Client: The target is the HicB-like antitoxin of toxin-antitoxin system domain-containing protein from Desulfobacteria.

Target sequence: MQRNADDYAALPYRVEITAIAQEEGGGYLARLPQFGRLGILGDGETPEEALRELEAAKRERFAEYLAEERAIPEPET

Starting nanobody: QVQLVESGGGLVQAGGSLRLSCAASGYLSLVYPMGWYRQAPGKERELVAGIYLEDGVTYYADSVKGRFTISRDNAKNTVYLQMNSLKPEDTAVYYCAAKVVGGRGKAYWGQGTQVTVSS

This is the structural model for those sequences.
Amino acid sequence: MQRNADDYAALPYRVEITAIAQEEGGGYLARLPQFGRLGILGDGETPEEALRELEAAKRERFAEYLAEERAIPEPET
Amino acid sequence: QVQLVESGGGLVQAGGSLRLSCAASGYLSLVYPMGWYRQAPGKERELVAGIYLEDGVTYYADSVKGRFTISRDNAKNTVYLQMNSLKPEDTAVYYCAAKVVGGRGKAYWGQGTQVTVSS
Repeated sequence: MQRNADDYAALPYRVEITAIAQEEGGGYLARLPQFGRLGILGDGETPEEALRELEAAKRERFAEYLAEERAIPEPET
Repeated sequence: QVQLVESGGGLVQAGGSLRLSCAASGYLSLVYPMGWYRQAPGKERELVAGIYLEDGVTYYADSVKGRFTISRDNAKNTVYLQMNSLKPEDTAVYYCAAKVVGGRGKAYWGQGTQVTVSS
């Protein structure tokens, strides 16, 4: 059974949350570092908002990977 | 602090081709995807195509899939939209957009370039 985008989004990829410098707009950036510096990410005024945006971004981005038949790596341990 | 300059628009007959360019300058380290939108008179601005700069994944509106191709030249900080098999309904002002981290969906927009497809 092949995974769909929601299945991939549920996998335990590591998440990093960092503050965005005020001179760069402020707020918080949540991202999946395994996918590069600015690969799969969400941002918001609070860490919680950034995480919500990241969760939405994961589903969208994984759906786009699958539509282009691009491989999605397993979470690194 | 990001400036986007479109070029390549013009008048073309149906079935023809055009290539749009968007050169980005300014503070680019937080630019995340770039893309093209279009707006015909009296209509809402709509997505045409986009490209994620980190991994090169592209996405297209259904109405242009198979006819338009977005690409990027990383060395020139430029994205391109190759438009083939143009139809009169493709007539619009085409805008380049760059979304940046830290703007809560904030996008920088170019001035727009007119594309007119005559039958």

Consultant: All structures and binding effects discussed here are predicted, not measured.

Client: Numbering sequentially along each chain, the first trial changes the binder's Y to M at position 32, Y to D at 52 and R to Q at 104. True or false: it binds less tightly than its parent sequence, the starting nanobody.

Consultant: True, it is predicted to bind far less tightly. In the parent sequence, Y32 in CDR1 rests on target L41, Y52 in CDR2 lies against target R61 and E64, and R104 in CDR3 runs along target D43 to E45. With all three loops altered, no reliable pose emerges, and no single substitution can be blamed.

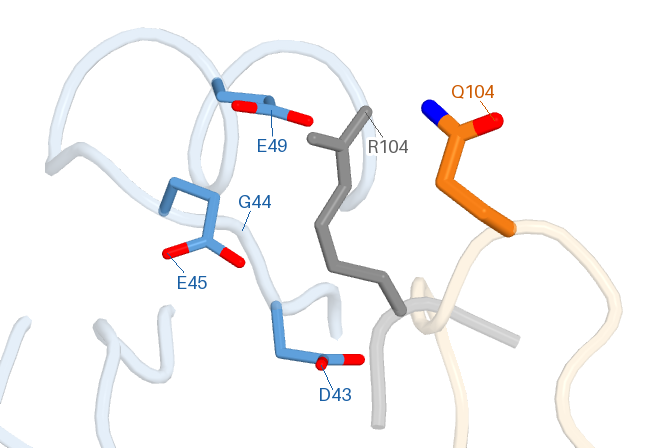
R to Q at 104, overlaid on the parent pose near target D43, G44 and E45, with the old side chain gray, the new one orange and target residues blue. The close-ups each come from a single predicted structure, whose polar contacts are dashed; only those that persist from model to model count as bonds in the text.

Client: Is binding enhanced by E to D at position 54?

Consultant: No, predicted binding is greatly diminished. Binder E54 in CDR2 fits against target G36, L38 and G39, while the variant cannot be placed with confidence. D keeps the charge but is one carbon shorter, suggesting that reach matters here.

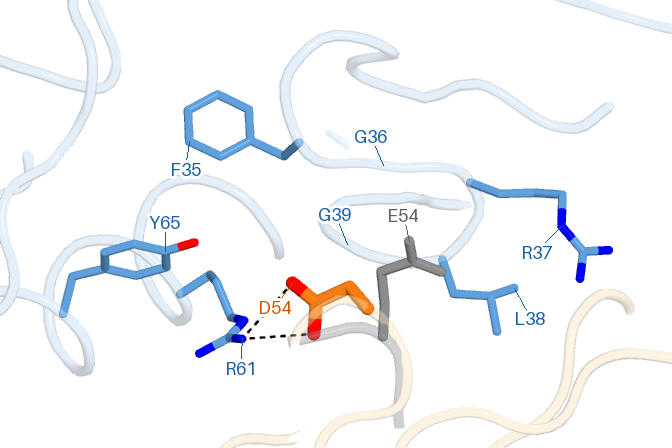
E to D at 54, beside target G36, L38 and G39.

Client: Would D to H at position 55, with V to A at 57, be worth keeping?

Consultant: No, predicted binding declines sharply. Binder D55 forms a salt bridge with target R61 and a hydrogen bond with Y65, while binder V57 sits against target Y65 and R70. The variant has no dependable pose, perhaps because it gives up both the negative charge and some nonpolar bulk.

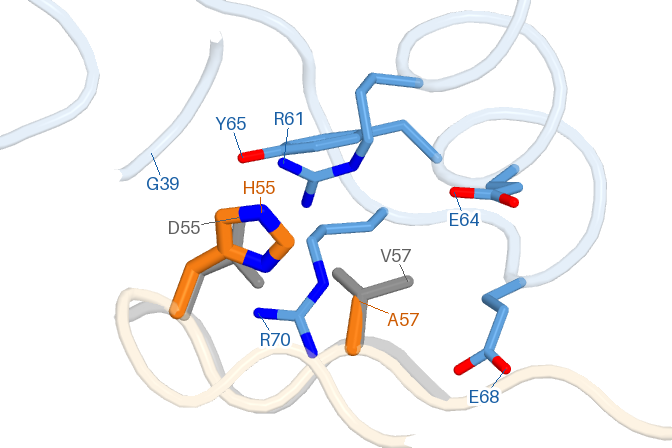
D to H at 55 and V to A at 57, overlaid on the parent pose near target R61, Y65 and R70.

Client: Does E to R at position 54, with D to F at 55, reduce binding?

Consultant: Yes, it greatly reduces modelled binding, leaving the pose uncertain. Two CDR2 acids give way to a positive side chain and a bulky ring, which plausibly suit the surroundings of target R61 poorly.

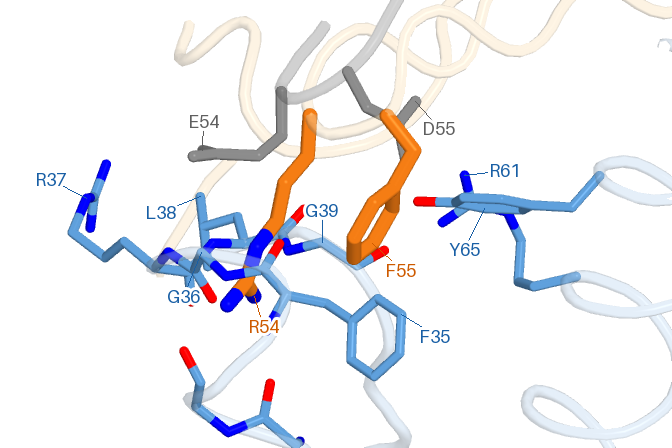
E to R at 54 and D to F at 55, overlaid on the parent pose near target L38, R61 and Y65.

Client: True or false: Y to N at position 32, with E to D at 54, weakens binding.

Consultant: True, predicted binding is far weaker, with no convincing pose. Shortening binder E54 is already damaging alone, so this trial cannot tell us what the ring of binder Y32 contributes against target L41.

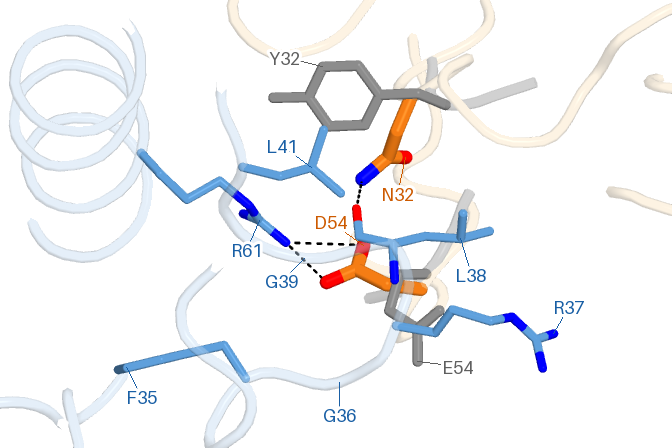
Y to N at 32 and E to D at 54, near target G36, L38, G39 and L41.

Client: Is binding enhanced by L to P at position 30, E to F at 54 and D to N at 55?

Consultant: No, it is predicted to be much diminished. Binder L30 in CDR1 leans on target E24, and proline may distort that loop, while neutral N cannot keep the salt bridge to target R61. Without a trustworthy pose, both explanations remain inferences.

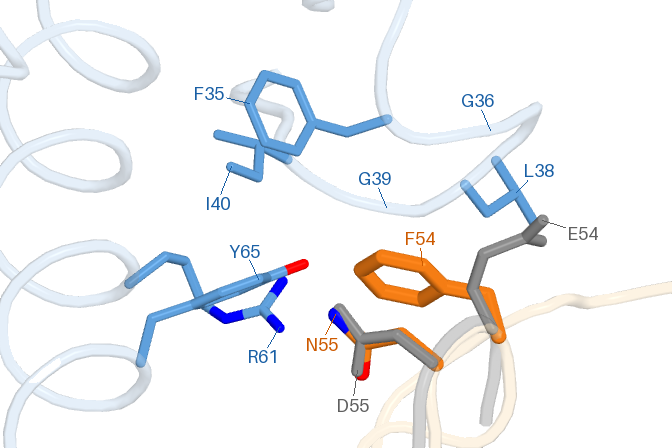
E to F at 54 and D to N at 55, overlaid on the parent pose near target G39, R61 and Y65.

Client: Would Y to F at position 52, T to L at 58 and R to N at 104 be worth adopting?

Consultant: No, computed binding falls steeply, and the pose is unresolved. Binder Y52 and T58 hydrogen-bond to target E64 and E68 respectively, and their replacements lack hydroxyl groups. The shorter N104 may also cover less of target G44 and E45.

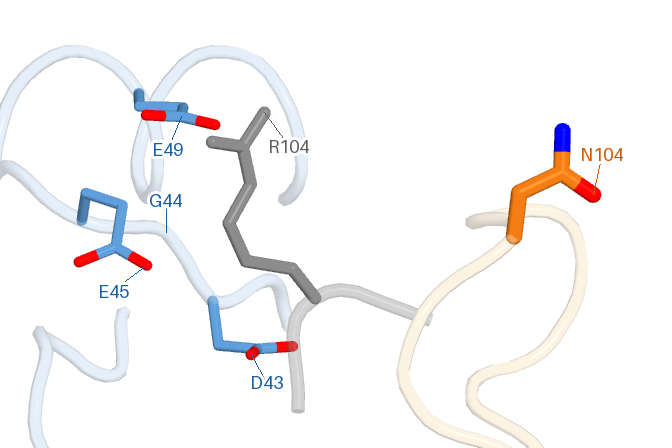
R to N at 104, overlaid on the parent pose near target D43, G44 and E45.

Client: Does V to R at position 100, with G to L at 102, reduce binding?

Consultant: Yes, it reduces predicted binding, and no clear pose forms. In CDR3, V100 has no steady target contact, whereas G102 makes a backbone hydrogen bond with target D43. Leucine might crowd that close approach, though the trial does not separate the substitutions.

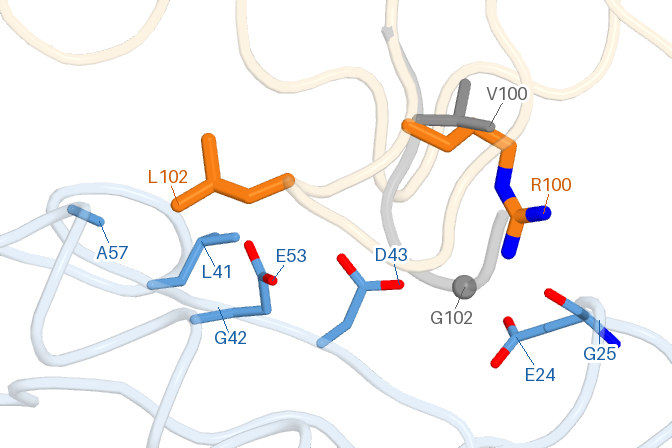
V to R at 100 and G to L at 102, overlaid on the parent pose near target E24 and D43.

Client: True or false: the variant with T to K at position 58 binds less tightly than the parent sequence.

Consultant: False; it is predicted to bind far more tightly and becomes the parent sequence. Binder T58 hydrogen-bonds to target E68, and K58 engages the same residue through a backbone hydrogen bond. Elsewhere, binder V101 gains contact with target L38. A positive charge may suit this acidic helix, but no salt bridge appears, so the contacts only partly explain the gain.

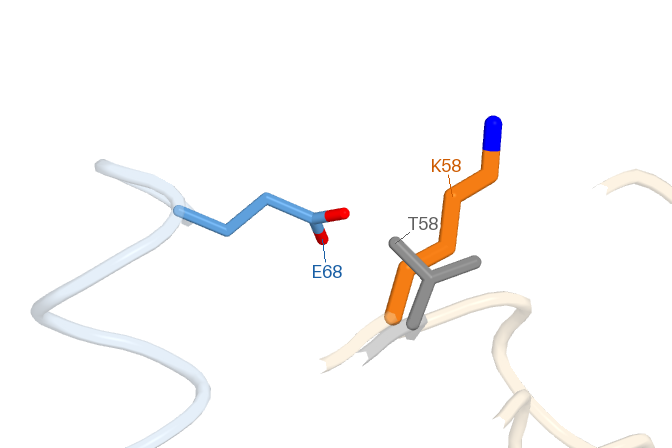
T to K at 58, beside target E68.

Client: Is binding enhanced by S to E at position 29, with Y to K at 52?

Consultant: No, modelled binding is greatly diminished, with no reliable placement. Binder S29 has a backbone hydrogen bond with target R37, where an acid looks compatible. K52, however, replaces a ring with a positive charge beside target R61, which may be the greater cost.

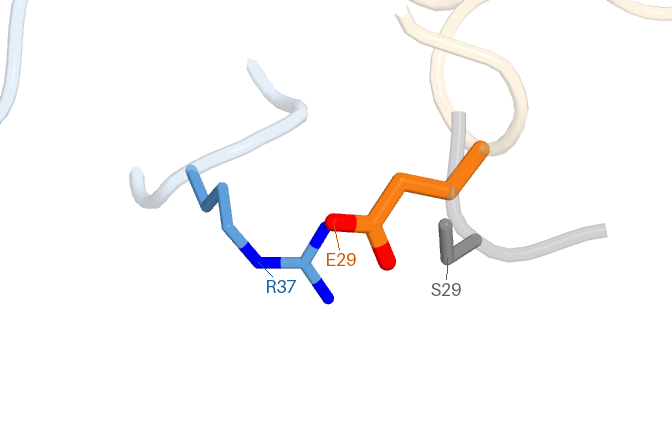
S to E at 29, beside target R37.

Client: Would S to D at position 29, K to S at 58 and R to G at 104 be worth keeping?

Consultant: No, predicted binding declines sharply. Binder D29 gains a salt bridge with target R37, but binder S58 lets go of target E68. Binder R104's contacts with target G26 and D43 to E45, including a salt bridge to E45, disappear, and the glycine merely grazes target E60. The pose shifts and other contacts break, apparently outweighing the new charge pair.

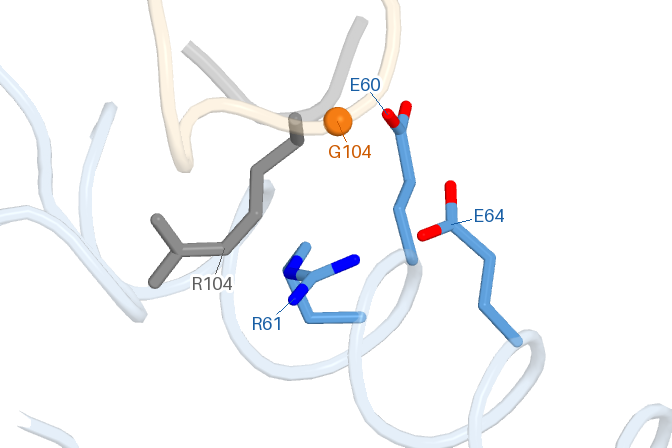
R to G at 104, with the old binder overlaid on the new pose near target E60, R61 and E64.

Client: Does G to L at position 103 reduce binding?

Consultant: No, predicted binding holds. Either residue at this CDR3 position only brushes target D43, so the added bulk seems to have little to do. Binder V101 picks up contact with target L41 without evident benefit, and the parent sequence stays.

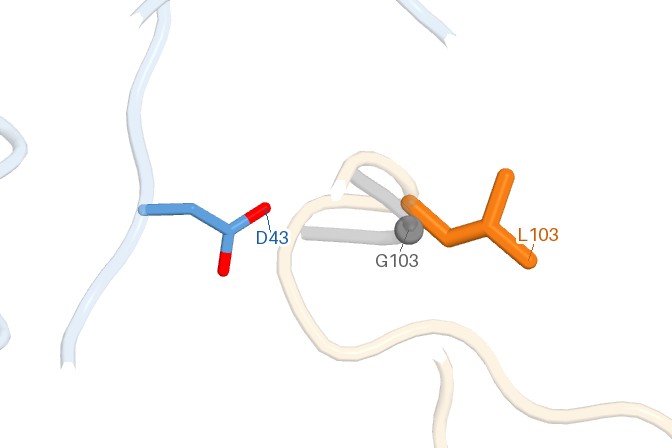
G to L at 103, beside target D43.

Client: True or false: S to D at position 29, with Y to A at 59, weakens binding.

Consultant: False; predicted binding is tighter, and both substitutions enter the parent sequence. Binder D29 keeps the backbone hydrogen bond with target R37 and adds a salt bridge. In CDR2, A59 still rests against target E64, as the tyrosine does. The charge pair is a possible cause, but neither substitution is isolated here.

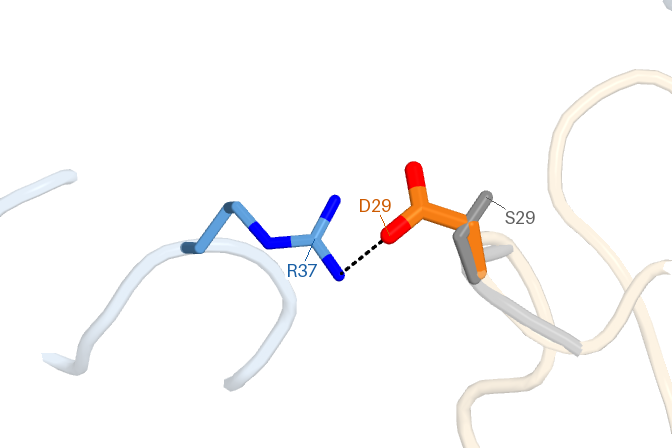
S to D at 29, beside target R37.

Client: Is binding enhanced by Y to R at both positions 27 and 52?

Consultant: No, computed binding is much diminished, and the pose is uncertain. Binder Y27 lies against target E24 and hydrogen-bonds to it, while binder Y52 rests on target R61. Arginine might complement the acid, but at 52 it probably meets a like charge.

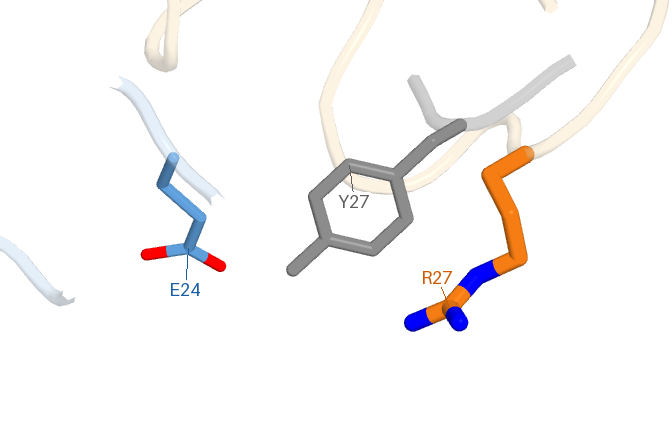
Y to R at 27, overlaid on the parent pose beside target E24.

Client: Would R to S at position 104, with G to A at 105, be worth adopting?

Consultant: No, predicted binding drops steeply. Binder R104 hydrogen-bonds with target G26 and D43 and pairs with E45, whereas serine holds no lasting contact. Binder position 105 skims target D43 either way. Binder Y52 regains target E64, and binder V101 trades target I20 and L38 for L41. Losing the long, positive arginine is the likeliest cause.

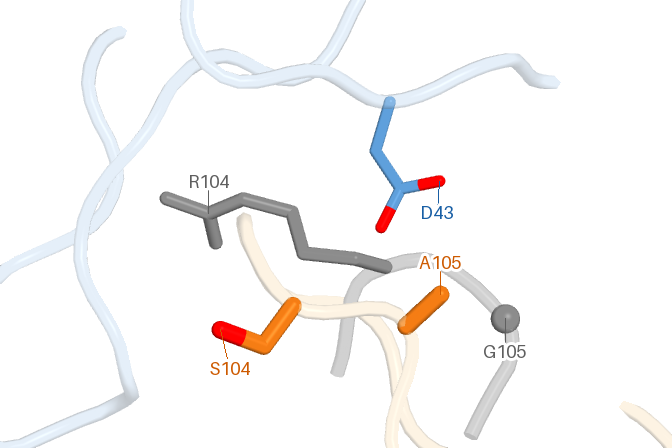
R to S at 104 and G to A at 105, with the old binder overlaid on the new pose near target D43.

Client: Do P to D at position 33, A to Y at 59 and V to R at 100 reduce binding?

Consultant: No, they increase predicted binding, and all three join the parent sequence. Binder V100 hardly reaches target D43, but R100 forms a salt bridge with target E24 and a hydrogen bond to its backbone. Binder position 33 has no steady contact either way, and 59 stays against target E64. The new link to E24 plausibly helps, although the credit cannot be divided.

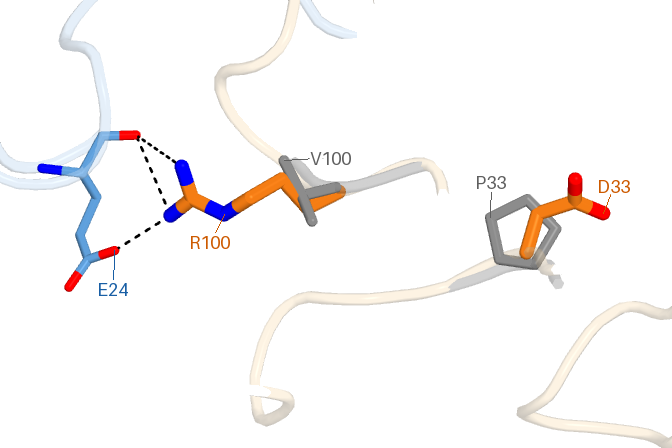
V to R at 100 and P to D at 33, with target E24.

Client: True or false: D to S at position 29 loosens binding.

Consultant: False; predicted binding is roughly equal, and the parent sequence keeps D29. Serine loses the salt bridge with target R37 but retains the backbone hydrogen bond. That bridge therefore seems to add little here, which cautions against crediting it for the earlier gain.

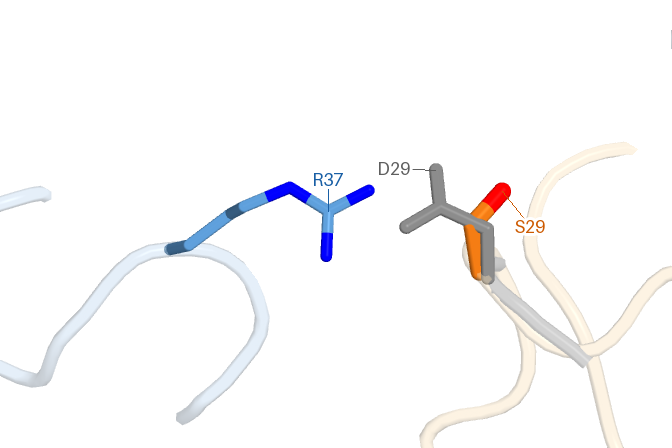
D to S at 29, beside target R37.

Client: Is binding enhanced by L to S at position 30, with Y to D at 59?

Consultant: No, predicted binding is diminished. Binder L30 sits against target E24, which the smaller serine scarcely reaches, and binder D59 brings a negative charge close to target E64. Lost packing, repulsion or both may be responsible, despite contacts gained by binder Y32 and R104.

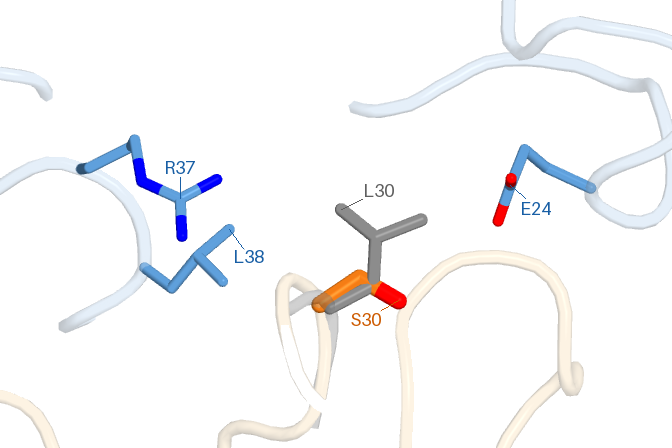
L to S at 30, near target E24, R37 and L38.

Client: Which design is best overall?

Consultant: It carries S to D at 29, P to D at 33, T to K at 58 and V to R at 100, with Y59 restored, and is predicted to bind far better than the start, in a confident pose.

Final sequence: QVQLVESGGGLVQAGGSLRLSCAASGYLDLVYDMGWYRQAPGKERELVAGIYLEDGVKYYADSVKGRFTISRDNAKNTVYLQMNSLKPEDTAVYYCAAKRVGGRGKAYWGQGTQVTVSS

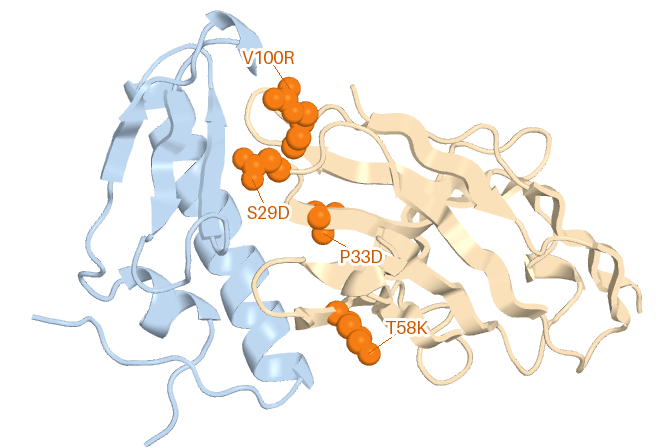
The final complex, with the target pale blue, the binder pale orange and side chains that differ from the start as orange spheres.

Client: What does this target want from a binder?

Consultant: The predictions favor matching its charges patch by patch. In the binder, that means K58 near target E68, R100 at target E24, R104 along target D43 to E45, and D55 opposite target R61. They also favor the binder's full-length E54 against the target's G36 to G39 loop, aromatic Y32 and Y52, and nonpolar L30, V57 and V101, with G102 close to target D43. Binder position 29 accepts S or D, and 103 accepts G or L.

The predictions argue against shortening 54 or 104, removing the acid at 55, placing a charge at 52, or putting an acid at 59 beside target E64. The evidence is cleanest for binder E54 and K58. The other preferences rest on combined substitutions or on modelled contacts alone.